# Mutating a minibinder against a Siphonobacter L,D-TPase domain protein

The target was an L,D-TPase catalytic domain-containing protein from Siphonobacter.

Target sequence: MRKLAFLLLIWSTAVQAQTLDTQQLLVVTTPTLTSVTGTLRTYEWNQIQQQWKQARPPQAVVVGKNGLAWDRKHPLASPPYKQEGDGKAPAGVFRLGTAFGTESKPAALHWPYVQTNRSCFCVDDARSRHYNQLVHTDSVRKDWTSAERMFIPDYKYGLVLAYNTDSPQAGAGSCIFMHLWENPTHGTAGCTAMTETDMLSILRWLDPVKKPLLIQMPEPDYDRLKRLYALPE

Starting binder sequence: MTLREQFSEMLDKIQDVPEEDPDKIREYISELGDWLKDHLEDPEFRNFVRIRLEKYDYHNPQYSEDVDKILSML

The two are predicted to dock like this:
């Protein structure tokens, strides 16, 4: 009895290594923190085989014009940390918020979708109680002096990243999305961008029941993370 | 009305012009630049303006020459 209990404790600690609570992964990697171009890979958890399976072909993305900066809340984060206006997309692990677009909801979407119009904004004023939130100006009292217009061509289809959304820190960055690029070489102001075809393919693939997560970081940091959490590749 | 509020209204005015009227858009960008020349004393306000104009430039690269003239003052 004592030897079995001791072996079970050793077995339990070795087998129960950390896992992320998700069945759908989006993994964006860049060669370095300052790289503008990256690769997005998508994975679905196969419950029968107990392993990650590639869900879609790998695709090109761009991140911030100045690369990536760490979410200061990430346990492996190091400077530089993301700040408002730094021209960097956030590095870390993120939940996904609502999808949005200037068009009516695409067919075969299981993900929440908001059709935007000229009254739709993302508030980037840290003094507003709506800081880092999508608002419709008909639905809330304006208490901000700055907001991003959501009714623009690049936001024809997009997806909110849950960066700095839980107990938001003023000045840490706001209004971070995945959305459409105009070309594959120009980095964003702080978002991750791709083709319309790829954005729609992701939106149709997302399933709320599967608790999708984005992992976005330099390739060396992802290599470290996947050993800690038994992540794909 | 604060300087941030005045700037935000002027930027909204630019963004409210129909995309089929680029001459009006350029006119309003020029008006914003002229207004800013008198309001550059506060470095916090300059940074507020710079961040927002860089986002506008990213989404509207056809006006980059007009916007870059303003950014060069900041």
């Amino acid at each position: 009895m004592r030897k079995l209990a001791f072996l079970l404790l050793i077995w339990s600690t070795a087998v129960q290594a950390q896992t992320l609570d998700t069945q759908q992964l989006l993994v964006v990697t860049t060669p370095t923190l300052t790289s503008v171009t990256g690769t997005l890979r998508t994975y679905e958890w196969n419950q029968i085989q107990q392993q990650w399976k590639q869900a879609r072909p790998p695709q090109a993305v761009v991140v911030g014009k100045n690369g990536l900066a760490w979410d200061r809340k990430h346990p492996l984060a190091s400077p530089p940390y993301k700040q408002e206006g730094d021209g960097k997309a956030p590095a870390g692990v993120f939940r996904l918020g609502t999808a949005f677009g200037t068009e009516s909801k695409p067919a075969a979407l299981h993900w929440p979708y908001v059709q935007t119009n000229r009254s739709c904004f993302c508030v980037d004023d840290a003094r507003s109680r709506h800081y880092n939130q999508l608002v419709h100006t008909d639905s809330v009292r304006k208490d901000w002096t700055s907001a991003e217009r959501m009714f623009i061509p690049d936001y024809k289809y997009g997806l909110v990243l849950a960066y700095n959304t839980d107990s938001p820190q003023a000045g840490a960055g706001s209004c971070i999305f995945m959305h459409l690029w105009e070309n594959p070489t120009h980095g964003t102001a702080g978002c991750t961008a791709m083709t319309e075809t790829d954005m729609l393919s992701i939106l149709r693939w997302l399933d709320p029941v599967k608790k999708p997560l984005l992992i976005q970081m330099p390739e060396p940091d992802y290599d470290r993370l996947k050993r800690l959490y038994a992540l794909p590749e | 009305m604060t300087l941030r509020e005045q700037f935000s209204e002027m930027l909204d005015k630019i963004q409210d012009v129909p995309e089929e009227d680029p001459d009006k858009i350029r006119e309003y960008i020029s008006e914003l630049g002229d207004w800013l020349k008198d309001h550059l004393e506060d470095p916090e306000f300059r940074n507020f303006v710079r961040i927002r104009l860089e986002k506008y430039d990213y989404h509207n690269p056809q006006y980059s020459e007009d916007v870059d003239k303003i950014l060069s003052m900041l």

All structures and binding effects here were computed rather than measured, and may be mistaken.

## 1. E19A and S72A

With E19A and S72A, interaction with the target was predicted to be disfavoured relative to the starting design. The binder's loop residue Glu19 had only grazed target Pro153, and its Ser72, in helix 4, had made no lasting contact. The mutant could not be placed reliably, and such sparse contacts did not explain why.

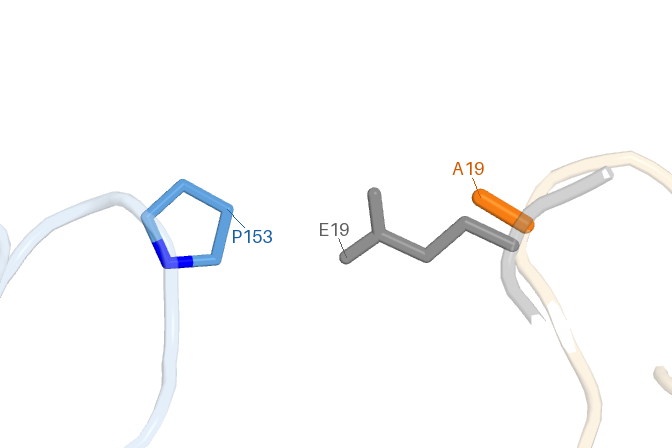
E19A beside target Pro153, with the old side chain gray, the new one orange and the target blue. Each close-up shows one of several predicted models, with close polar atoms joined by dashes; only those that persist from model to model count as bonds in the text.

## 2. Q15E and F48K

Q15E with F48K was expected to weaken binding. Binder Gln15, in helix 1, had rested against target Arg149, and binder Phe48, in helix 3, against target Ser146. No dependable arrangement emerged. Trading an aromatic ring for a flexible, charged lysine may have cost packing, though the two effects could not be separated.

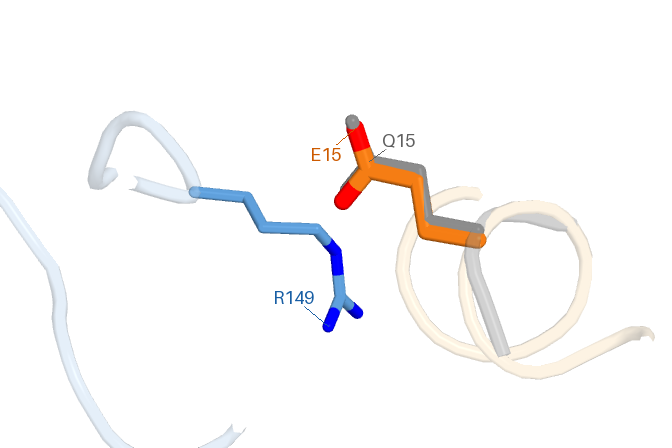
Q15E near target Arg149, overlaid on the earlier design's pose.

## 3. R52H and K55G

When the binder took on R52H and K55G, its modelled engagement was impaired. Both original helix 3 residues had formed salt bridges with target Asp124. Arg52 had also hydrogen-bonded to target Ser146, while Lys55 had paired with target Glu148. The mutant's position was uncertain, plausibly because neither glycine nor a mostly neutral histidine could complement this acidic patch.

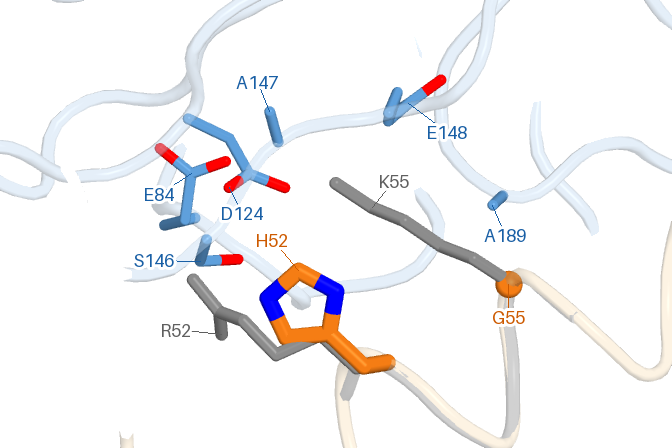
R52H and K55G on the earlier pose, among target residues including Asp124, Ser146 and Glu148.

## 4. E5Q and K55R

What E5Q and K55R did to predicted binding was reduce it, so the starting design remained the best so far. Binder Glu5, in helix 1, had leaned on target Thr145. Arginine preserved the charge at binder position 55, but its broader tip may have fitted poorly between target Asp124 and Glu148. Without a trustworthy complex, that remained conjecture.

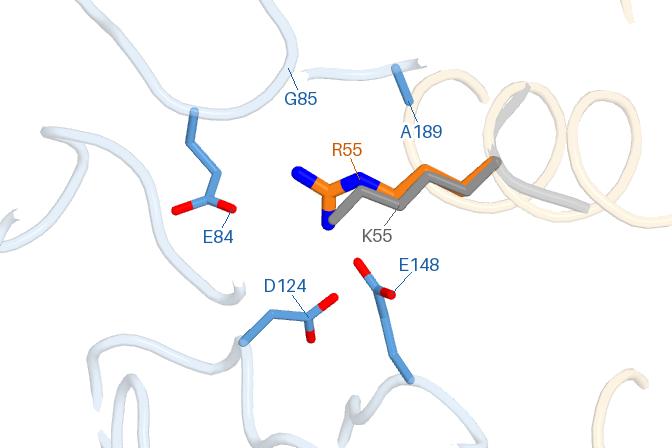
K55R on the earlier pose, near target Glu84, Asp124 and Glu148.

## 5. Q15E and R52N

Next came Q15E with R52N, which greatly improved computed binding. Binder Glu15 still lay against target Arg149 and now added a salt bridge to it. Binder Asn52 merely brushed target Ser146, giving up arginine's hydrogen bond there and its bridge to target Asp124. Binder Glu5 also left target Thr145.

The new charge pair was a tempting explanation, but Q15E had also been in the unsuccessful second mutant, and removing a long cation near binder Lys55 might have mattered as much. Both mutations were carried forward.

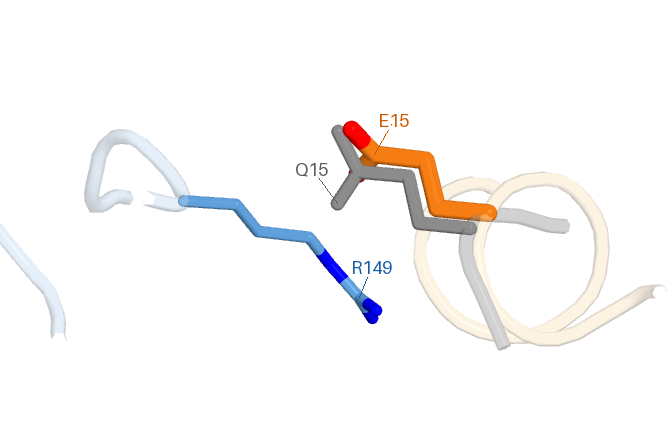
Q15E beside target Arg149.

## 6. E15D and I51L

Under E15D and I51L, the modelled interaction was strongly disfavoured against the new best design. Binder Asp15 retained the bridge to target Arg149, and Leu51, in binder helix 3, sat on target Gly85 as isoleucine had. Binder Lys55 stopped packing against target Glu148, although contacts appeared elsewhere, including a bridge from binder Asp12 to target Lys142. These shifts did not readily explain so large a loss.

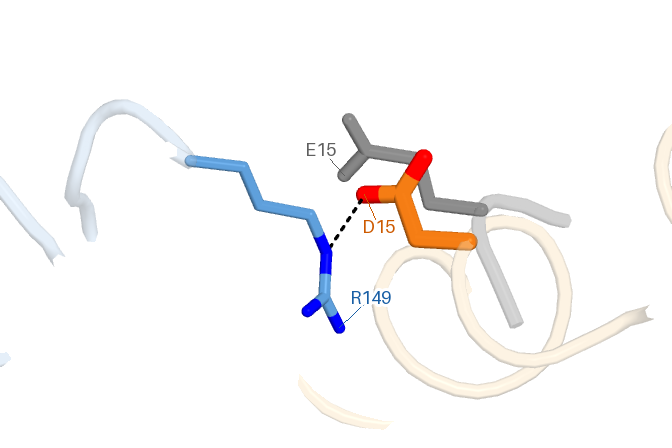
E15D beside target Arg149.

## 7. E15Q and E54D

E15Q with E54D was expected to weaken binding severely. The binder's Glu15 had paired with target Arg149, and its Glu54, in helix 3, with target Lys65. No convincing complex resulted. Glutamine removed one charge, while aspartate, a methylene shorter than glutamate, may have held the other too far from the lysine.

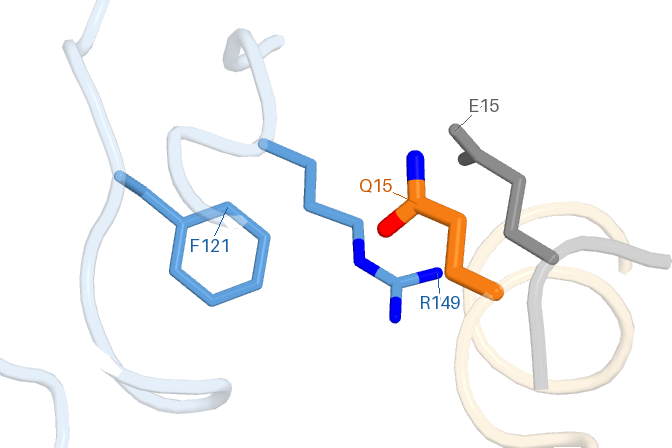
E15Q with target Phe121 and Arg149.

## 8. R50Q and Y58Q

Once the binder carried R50Q and Y58Q, its predicted engagement was badly impaired. In its helix 3, Arg50 had hydrogen-bonded to the backbone of target Gly85, and Tyr58 had nestled against target His179, His186, Gly187 and Thr188. The mutant had no reliable placement. Glutamine offered neither arginine's reach nor tyrosine's flat face, and either loss could have mattered.

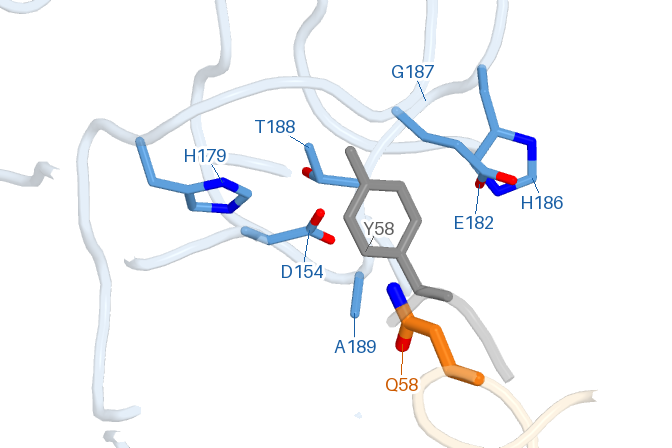
Y58Q among target residues including His179, His186, Gly187 and Thr188.

## 9. E15D and I51A

The effect of E15D and I51A was to reduce computed binding sharply, leaving the binder's orientation unresolved. Alanine probably could not cover target Gly85 as binder Ile51 had, since glycine has no side chain to meet a partner halfway. However, this mutant shared E15D with the sixth, so shortening the acid facing target Arg149 was also suspect.

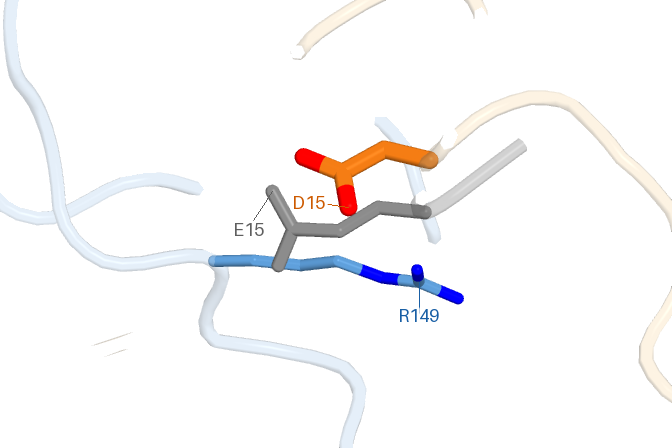
E15D next to target Arg149.

## 10. D16N and Y58I

Then came D16N with Y58I, which made predicted binding much worse. At binder position 16, in helix 1, a salt bridge to target Arg149 became a hydrogen bond. Binder Ile58 touched target Thr188 and Ala189 but missed His179, His186 and Gly187, and binder Lys55 lost its packing on target Glu148. Weaker charge pairing and the missing ring may both have contributed.

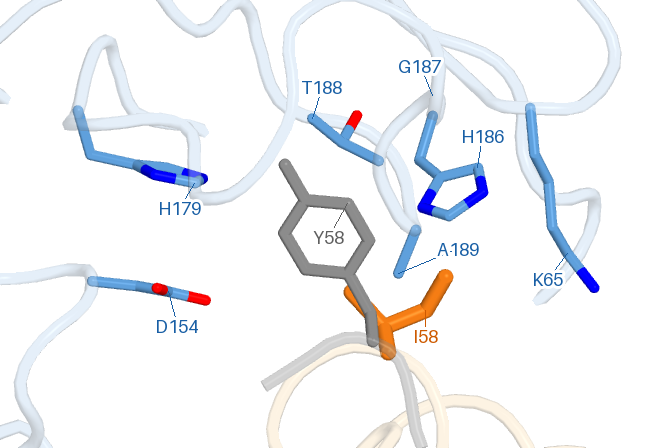
Y58I with target residues including His179, His186, Thr188 and Ala189.

## 11. H39N and Y58F

With H39N and Y58F, interaction was computed to be heavily disfavoured, and no clear binding mode emerged. The binder's loop residue His39 had made no consistent target contact, and phenylalanine kept the ring at position 58. That hinted at a role for the tyrosine hydroxyl near target His179, although H39N might instead have disturbed the binder's fold.

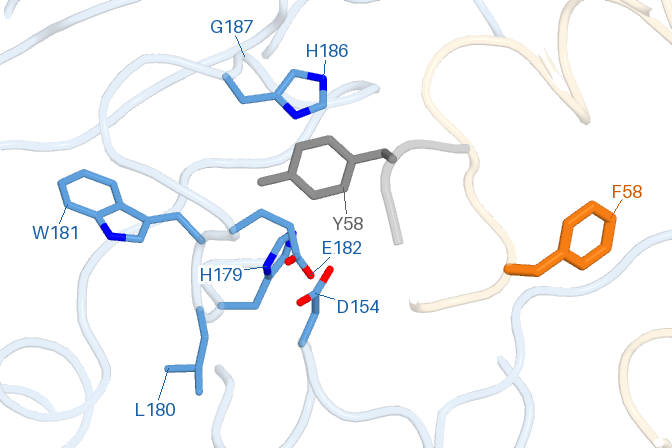
Y58F on the earlier pose, near target Asp154, His179, His186 and Gly187.

## 12. F48T and I51F

F48T with I51F was expected to weaken binding greatly, and the complex could not be modelled with confidence. Threonine offered target Ser146 less surface than binder Phe48 had, while a rigid ring at binder position 51 may have been too bulky against target Gly85.

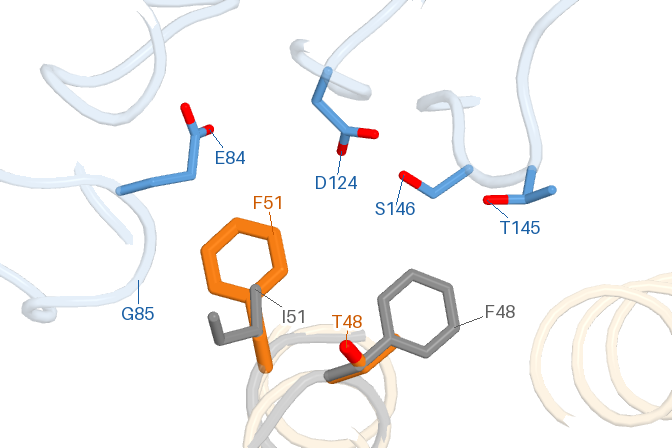
I51F and F48T on the earlier pose, near target Gly85, Thr145 and Ser146.

## 13. F48N and P61I

When the binder acquired F48N and P61I, its modelled engagement was impaired. Binder Asn48 lost the packing on target Ser146. In a binder loop, Pro61 had skimmed target Glu182, and isoleucine only skimmed that residue and target His186. New contacts from binder Ser8 and Asn52 to target Thr145 and Ser146, respectively, apparently did not compensate.

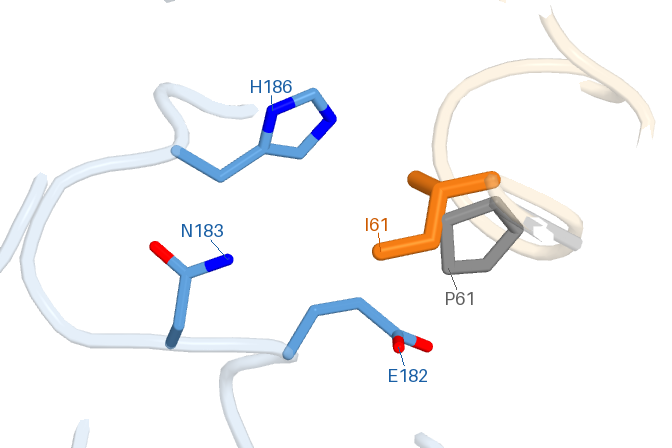
P61I with target Glu182, Asn183 and His186.

## 14. V17A and N60Y

V17A and N60Y did essentially nothing to predicted binding and were not kept. Both lay in binder loops and replaced residues without persistent target contacts. Ala17 gained none, and Tyr60 only grazed target Ile152, presumably burying too little of its ring to help.

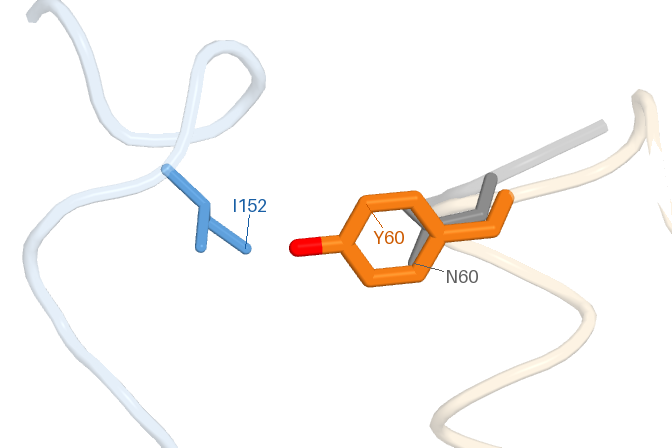
N60Y beside target Ile152.

## 15. E15Q and D57H

Next was E15Q with D57H, which improved computed binding and became the best design so far. Binder Gln15 stayed against target Arg149 without the salt bridge, suggesting that this bridge was dispensable and casting suspicion on E54D in the seventh mutant. Binder position 57, in helix 3, made no stable target contact before or after, so the contacts did not explain the gain.

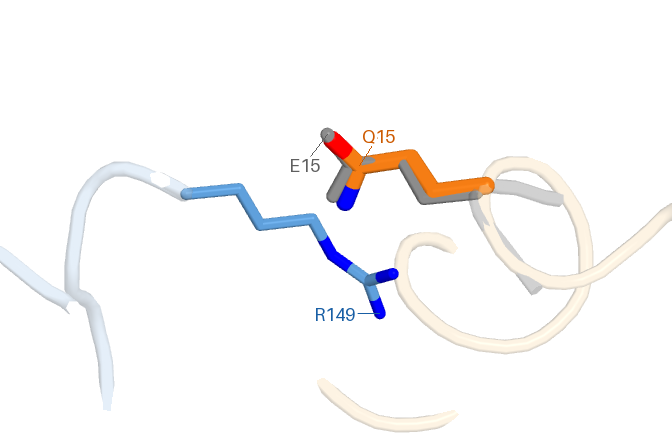
E15Q beside target Arg149.

## 16. I51D and Y58S

Under I51D and Y58S, the predicted interaction was strongly disfavoured. Binder Asp51 still met target Gly85, perhaps at the cost of partly burying a charge. Binder Ser58 reached target Thr188 and Ala189 but lost His179 and Gly187. Binder Arg50 also lost its hydrogen bond to target Gly85, and binder Lys55 its bridge to target Glu148, though binder Asn52 gained a hydrogen bond to target Ser146.

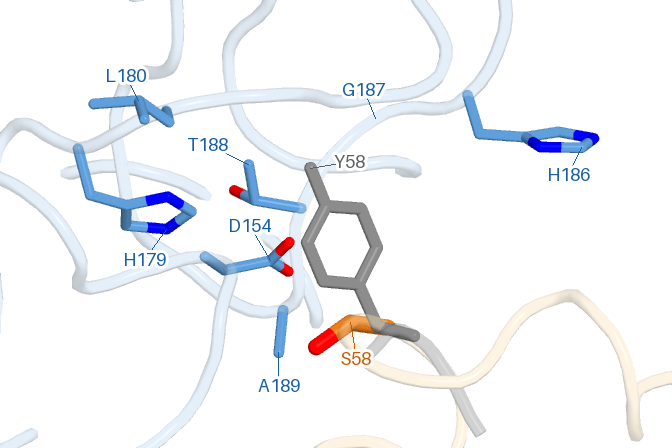
Y58S among target residues including His179, Gly187, Thr188 and Ala189.

## The final design and what the target wants

The best design overall was the fifteenth mutant, predicted to bind far better than the start. With position 15 back to glutamine, it differed only by R52N and D57H, neither of which was tested alone.

Final sequence: MTLREQFSEMLDKIQDVPEEDPDKIREYISELGDWLKDHLEDPEFRNFVRINLEKYHYHNPQYSEDVDKILSML

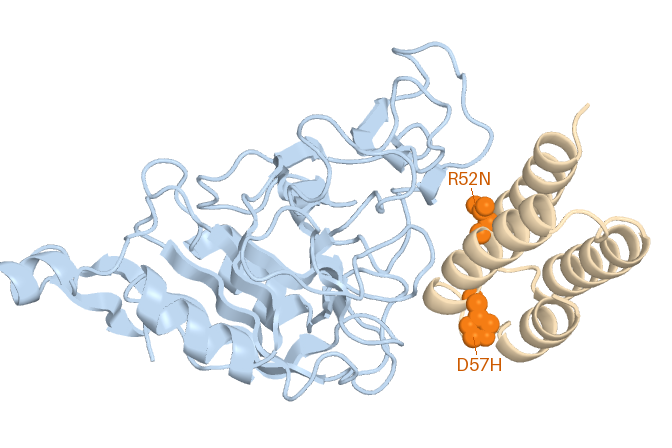
The final complex, with the target pale blue, the binder pale orange and the side chains changed by R52N and D57H as orange spheres.

The predictions favoured an interface built mainly on binder helix 3. Its charged residues met complementary partners: Lys55 with target Glu84, Asp124 and Glu148, and Glu54 with target Lys65. Its Phe48 covered target Thr145 and Ser146, while its Ile51 packed on target Gly85 and its Arg50 hydrogen-bonded to that glycine's backbone. Further along, binder Tyr58 lay against target His179, Gly187 and Thr188, and binder His59 hydrogen-bonded to target Asp154 and Tyr155. From helix 1, the acidic Asp12 and Asp16 joined Gln15 around target Arg149.

The predictions also favoured asparagine at binder position 52 together with histidine at 57, though neither made a substantial contact. Mutants that replaced binder Phe48, Ile51, Lys55 or Tyr58, or shortened the acids at 15 or 54, all fared worse. Because mutations came in pairs, individual blame remained uncertain, but the models argued for preserving the shape of these side chains and against judging a design by its salt bridges alone.